Scientist: This site on a bacterial acyl-CoA thioesterase is made mostly of strands, with greasy side chains lying among polar and charged ones. How does a nanobody cover the greasy ones without stripping water from polar groups that then have no partner?

The target sequence is: MQHLYPVTIRETHIDSLGHVNNAVYLTLFEEARWEWITAGGYGLEQIRQYKQSPVILDVTAKFLREVHLREEVVIESRLISYEGKIAKLEQDMLRTDADGGKTVCCAAVFTMGFFDLEARKLIAPTPRWKRALGLPE

The starting nanobody is: QLQLVESGGGLVQAGGSMRLSCAASRNVAGLQMGWHRQAPGKQRELVAKIVRSYQAIADSVKGRFTISRDNTKNTVYLQMNSLKVEDTAVYYCAAIDFKTHETYWGQGTQVTVSS

The predicted pose of the binder on its target:
Amino acid sequence: MQHLYPVTIRETHIDSLGHVNNAVYLTLFEEARWEWITAGGYGLEQIRQYKQSPVILDVTAKFLREVHLREEVVIESRLISYEGKIAKLEQDMLRTDADGGKTVCCAAVFTMGFFDLEARKLIAPTPRWKRALGLPE
Amino acid sequence: QLQLVESGGGLVQAGGSMRLSCAASRNVAGLQMGWHRQAPGKQRELVAKIVRSYQAIADSVKGRFTISRDNTKNTVYLQMNSLKVEDTAVYYCAAIDFKTHETYWGQGTQVTVSS
Repeated sequence: MQHLYPVTIRETHIDSLGHVNNAVYLTLFEEARWEWITAGGYGLEQIRQYKQSPVILDVTAKFLREVHLREEVVIESRLISYEGKIAKLEQDMLRTDADGGKTVCCAAVFTMGFFDLEARKLIAPTPRWKRALGLPE
Repeated sequence: QLQLVESGGGLVQAGGSMRLSCAASRNVAGLQMGWHRQAPGKQRELVAKIVRSYQAIADSVKGRFTISRDNTKNTVYLQMNSLKVEDTAVYYCAAIDFKTHETYWGQGTQVTVSS
């Protein structure tokens, strides 16, 4: 089941020309990922306790529709796959149009690993990390 | 601080329908509202959630269950159609406040689906 993160576009998200810069979308996606994993029981407290952290390895993003100041959007996040040590996740920024339809304003696919901070290497996901992502076991 | 009270559970025959309600003690328009269930001997699982106009439904009940809200009544609904014996569980309402990171739970309501 996908994670839903509501966002209101604020003055801090736009530049002096009134535009949401591309990097701001990635910052908001990161906020949504933090809320997602924290809600799943693997947030900052667990990272500090177990010394094992998710890491983003790459991203492909598409900037499809402009969003505006005070616009209320939702970031939808979901796990696509987890193969060995490598996960793929999708994050979409969605807007509800006046007719009730949904528009994808920005879409991104992230490649993620799980990093052992003490061993300094990628590892297979632990049971606690799997539970946080909604995976069996 | 926030109280959630579920109602509408009970006994229903397989193939039947039932609507659960979750009444909140105050305005919940800005919160994520959701339904979880726990079958005997199983872990609690998220069934459906709603944030603003956006819903997410678990694959196991997609097409049979829908979630809705009435913010004027501070109430969230779970419409359950084409019920199966495996839908038998205690159903819990939950609310998540993204600002405080607090989760609030109702007491649960029993749903029993008989064949």

Colleague: We can compare variants one mutation at a time, each against the incumbent, the best design so far. Every structure and binding effect here, however plausible, is computed rather than measured. Numbering runs sequentially along each chain and follows no antibody scheme.

Scientist: Does H101R, in the binder's CDR3, make a better or a worse binder?

Colleague: The starting design has no reliable placement on the target, so H101 has no assignable partners. The variant is predicted to stay comparable. Its placement is uncertain too, and the mutation is not kept.

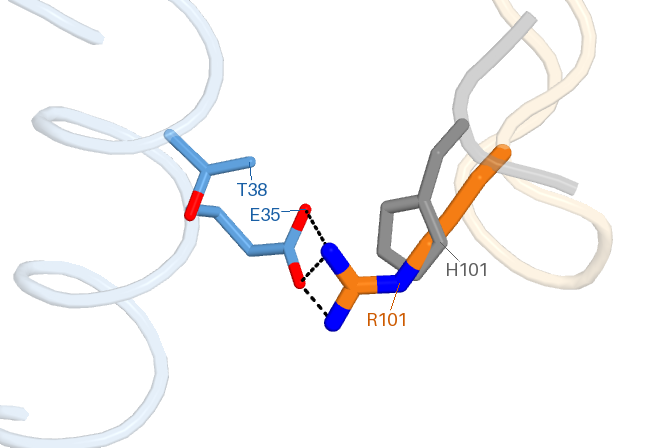
Binder H101R with target E35 and T38, showing the old side chain in gray, the new one in orange and target residues in blue. Here and below, any dashes link polar atoms that lie close in one sampled model; the text counts only contacts that most of the models share.

Scientist: Predict the consequence of R52Y, in CDR2, for target engagement.

Colleague: What R52 touches is unresolved, but engagement is probably weaker in the model. Tyrosine trades a flexible cation for an aromatic ring, though without a settled pose I cannot say which difference matters.

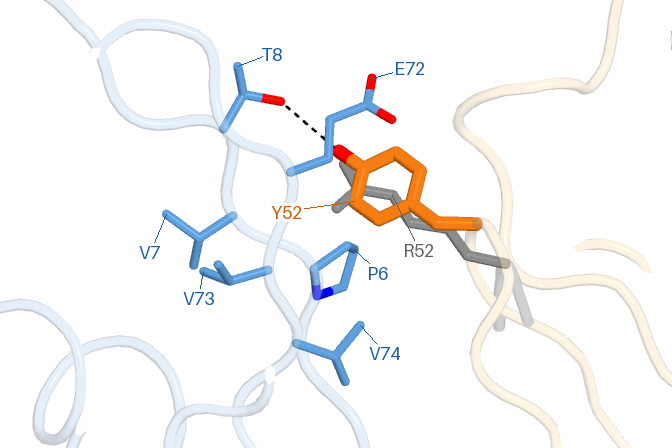
Binder R52Y with target P6, V7, T8, E72, V73 and V74.

Scientist: Rank H101Y, back in CDR3, against the incumbent. Which binds more strongly?

Colleague: The histidine's partners are still unknown, and the incumbent is predicted to bind more strongly. The larger ring yields no trustworthy contacts to explain that.

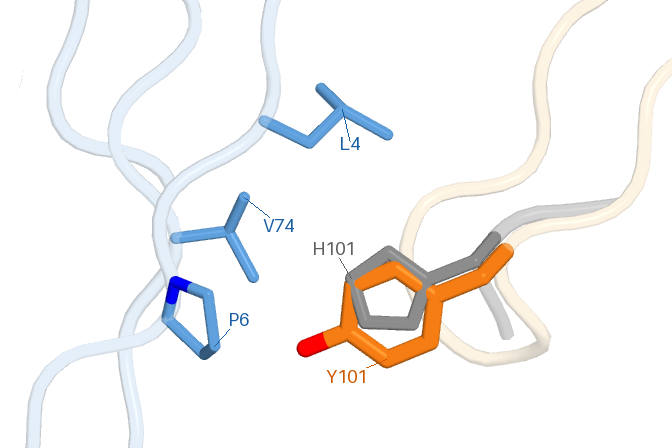
Binder H101Y, with the old binder laid onto the new pose and target L4, P6 and V74 drawn.

Scientist: Rate S53K in CDR2: helps, hurts, or neutral?

Colleague: S53 cannot be placed against the target either. The mutation is predicted to hurt. Lysine adds both length and positive charge, but the docking remains too uncertain to blame either.

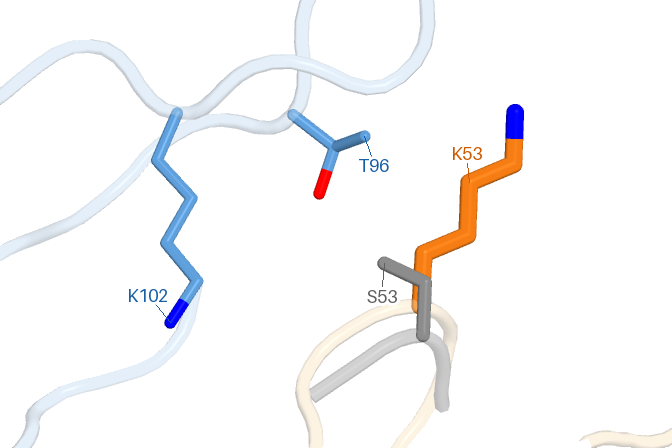
Binder S53K with target T96 and K102.

Scientist: Imagine the incumbent with only V51I, also in CDR2. How does its affinity compare?

Colleague: The valine's contacts are undefined, and the variant's computed affinity is lower. Isoleucine adds just one carbon, and with neither complex well defined, the cause stays open.

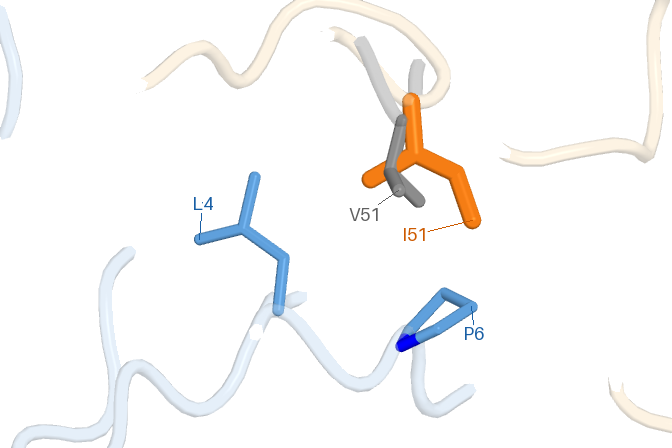
Binder V51I with target L4 and P6.

Scientist: Is the binder better or worse with L31Y in CDR1?

Colleague: I have no dependable contacts for L31. The prediction is a worse binder, again with no clear pose to supply a reason. The starting design remains the incumbent.

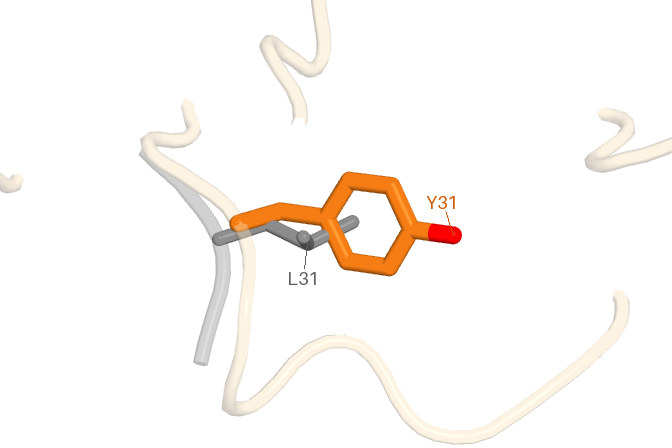
Binder L31Y, with the old binder laid onto the new pose and no target residue close enough to be drawn.

Scientist: What do you expect Q55A, in CDR2, to do to engagement?

Colleague: Q55 likewise has no established partners. I expect stronger engagement. The nanobody now takes a definite position, with A55 just grazing target Q2 and L4. Since alanine contributes so little contact, the gain may come from removing a longer, polar side chain that hinders close approach. Q55A is carried forward.

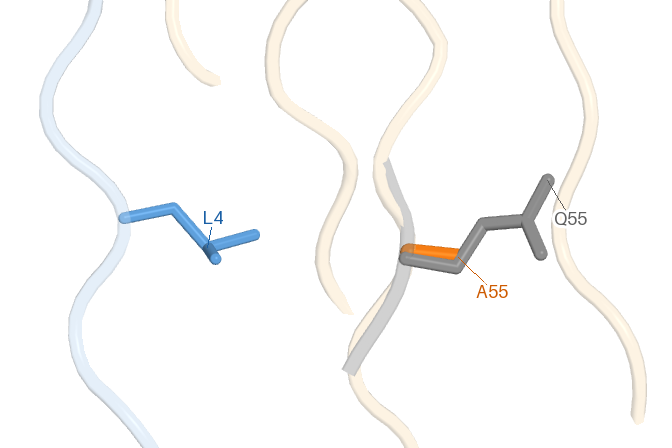
Binder Q55A with target L4.

Scientist: In this incumbent, binder H101 hydrogen-bonds to E35 on a target helix. Which binds more strongly, the incumbent or its H101R variant?

Colleague: Neither, as they look equivalent in the prediction. Arginine forms a salt bridge with target E35 and rests against T38. The cost of desolvating the charges and ordering a long side chain may cancel the benefit. H101 stays.

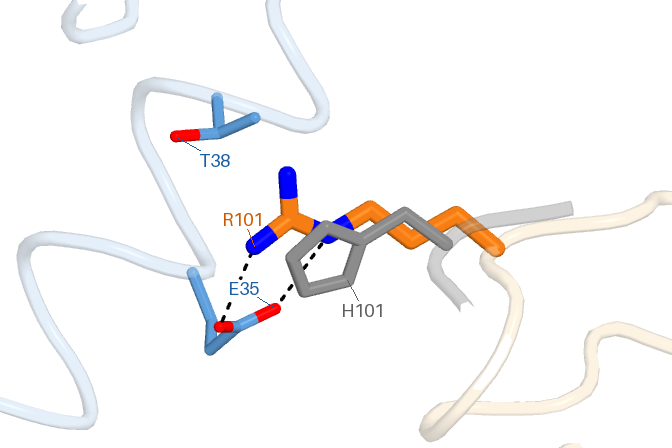
Binder H101R with target E35 and T38.

Scientist: Binder Y54, in CDR2, lies against target L4, V74, L94 and K102. It also hydrogen-bonds to the backbone of target L94 and T96, and to the T96 side chain. Does Y54I help, hurt, or do neither?

Colleague: It is predicted to help a great deal. Isoleucine keeps the same packing partners and gives up the hydrogen bonds. Those leucines and the valine, with the lysine's hydrocarbon stem, offer a largely nonpolar patch. I infer that a compact, branched hydrocarbon fits it better, and that tyrosine's hydrogen bonds gain little over bonds to water. Y54I joins Q55A in the incumbent.

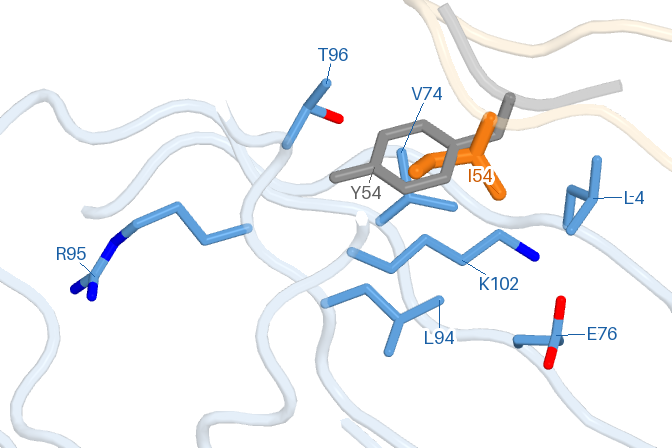
Binder Y54I with target L4, V74, E76, L94, R95, T96 and K102.

Scientist: Binder H101 still hydrogen-bonds to target E35. Suppose this new incumbent changes only by H101R. How does affinity compare?

Colleague: Modelled affinity is roughly unchanged. Arginine again pairs with the charge of target E35 and contacts T38, so that salt bridge seems worth no more than the histidine's hydrogen bond. The mutation is left out.

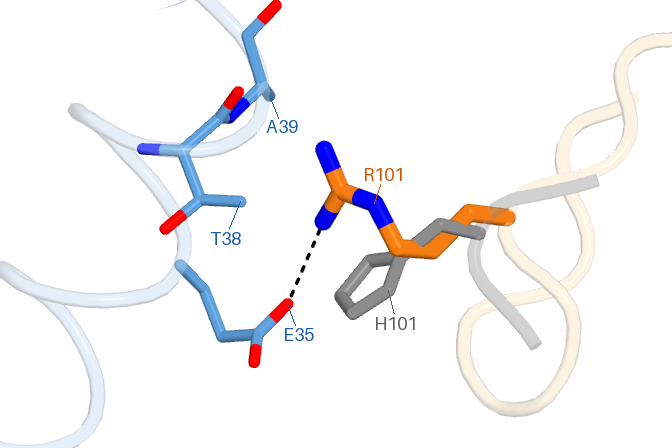
Binder H101R with target E35, T38 and A39.

Scientist: Binder R52 now sits against target P6, E72 and V74. It hydrogen-bonds to T8 and the backbone of V7 and V73, and forms a salt bridge with E72. Does R52G give a better or a worse binder?

Colleague: A far worse binder, by prediction. Glycine holds no lasting contact with the target. Arginine appears to anchor CDR2 across target strands, its stem providing packing while its charged tip meets backbone carbonyls and an acid. Glycine may also loosen the loop. R52 is retained.

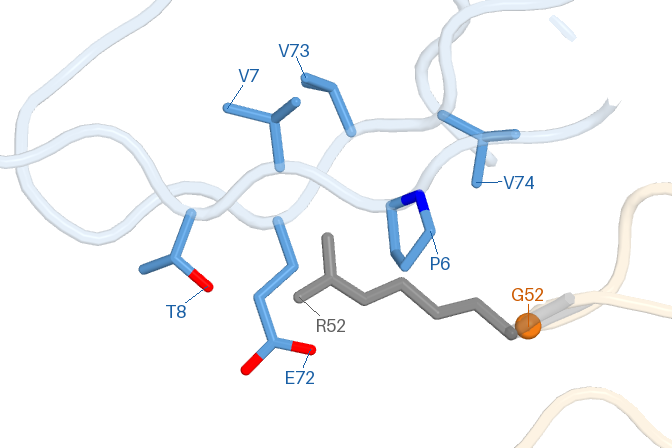
Binder R52G with target P6, V7, T8, E72, V73 and V74.

Scientist: Binder I54 nestles among target L4, V74, L94 and K102. Predict how I54E affects engagement.

Colleague: Weaker engagement is expected. Glutamate touches the same residues, adding a hydrogen bond to target T96 and a salt bridge with K102, but it also comes close to the negative charge of target E76. That repulsion, plus the cost of putting a carboxylate on a greasy patch, probably outweighs the new bonds. I54 stays.

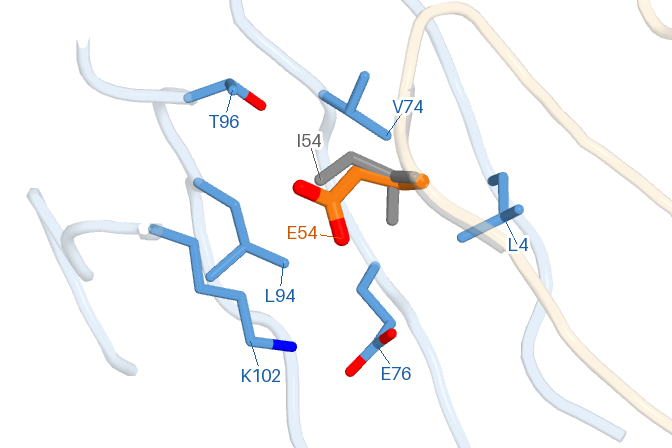
Binder I54E with target L4, V74, E76, L94, T96 and K102.

Scientist: Binder I96, in CDR3, makes no persistent contact with the target. How does I96Y rank against the incumbent?

Colleague: The variant appears stronger in the model. Yet the tyrosine only brushes target E35, and binder H101 loses its hydrogen bond to that residue, so the contacts do not explain the gain. An effect on the shape of CDR3 is only a guess. I96Y is carried forward.

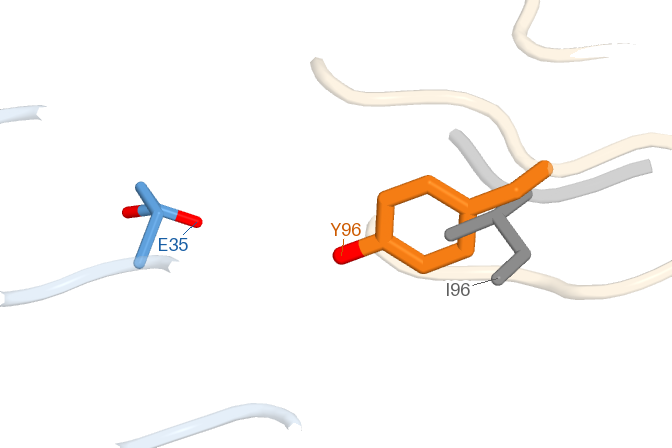
Binder I96Y with target E35.

Scientist: Binder F98, also in CDR3, leans on target Y5 and P6. Is F98I helpful, harmful, or neutral?

Colleague: Harmful, according to the prediction. Isoleucine still meets target P6 but loses Y5. A broad aromatic face can probably span both rings, where a shorter branched chain cannot. F98 is kept.

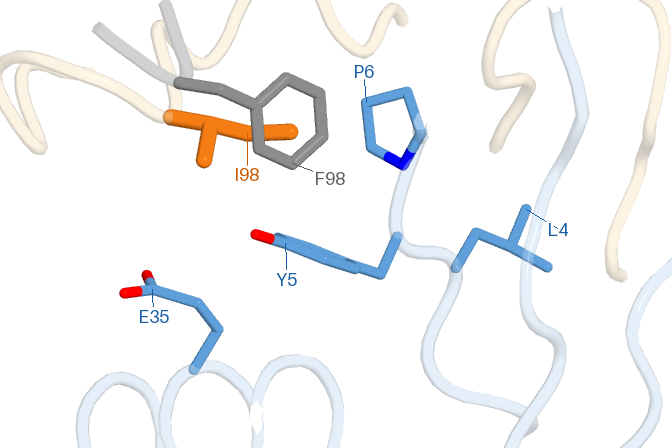
Binder F98I with target L4, Y5, P6 and E35.

Scientist: Binder S53 touches target T96 and hydrogen-bonds to it. Picture a version differing only by S53M. What happens to affinity?

Colleague: Computed affinity is comparable. Methionine lies against target T96 without the hydrogen bond, which suggests that the bond is dispensable or that packing compensates. The position is not indifferent to everything, since lysine fares worse in the starting design. The incumbent keeps S53.

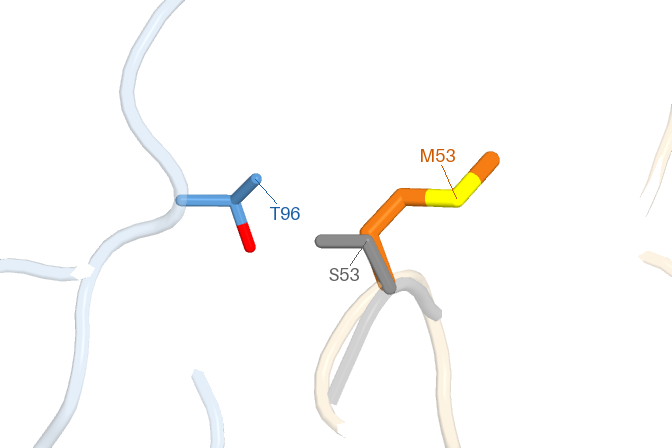
Binder S53M with target T96.

Scientist: Which design comes out best overall?

Colleague: The one carrying Y54I, Q55A and I96Y. It is predicted to bind far better than the start, with a confidently modelled interface.

Its sequence is: QLQLVESGGGLVQAGGSMRLSCAASRNVAGLQMGWHRQAPGKQRELVAKIVRSIAAIADSVKGRFTISRDNTKNTVYLQMNSLKVEDTAVYYCAAYDFKTHETYWGQGTQVTVSS

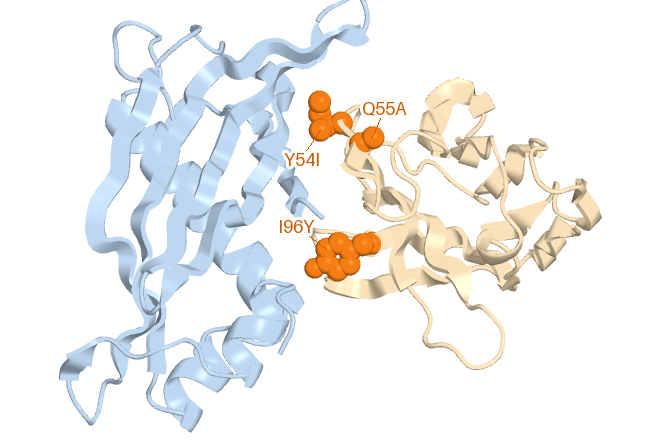
The whole final complex, with the target pale blue, the binder pale orange and the side chains changed by Y54I, Q55A and I96Y as orange spheres.

Scientist: So what does this target want from a binder?

Colleague: The predictions favor an interface led by CDR2. Binder position 52 calls for arginine, reaching target E72, T8 and the strand backbones. Position 54 calls for a compact hydrophobe such as isoleucine against target L4, V74, L94 and K102. In CDR3, an aromatic ring at 98 covers target Y5 and P6. Around these, binder V51 meets target L4 and P6, binder L46, K49 and A56 gather at target M1, and K49 also touches target L4 and hydrogen-bonds to the Q2 backbone. A small residue at binder 55 and tyrosine at 96 are favored despite little direct contact.

The predictions argue against removing the binder's side chain at 52, placing tyrosine or glutamate at 54, or trading the ring at 98 for isoleucine. L31Y, V51I, R52Y, S53K and H101Y are also disfavored, though only assessed in the poorly placed starting design. New salt bridges at binder 54 and 101 bring no predicted gain, so the favored design keeps its charged anchor at 52 and meets the neighboring greasy patch with hydrocarbon.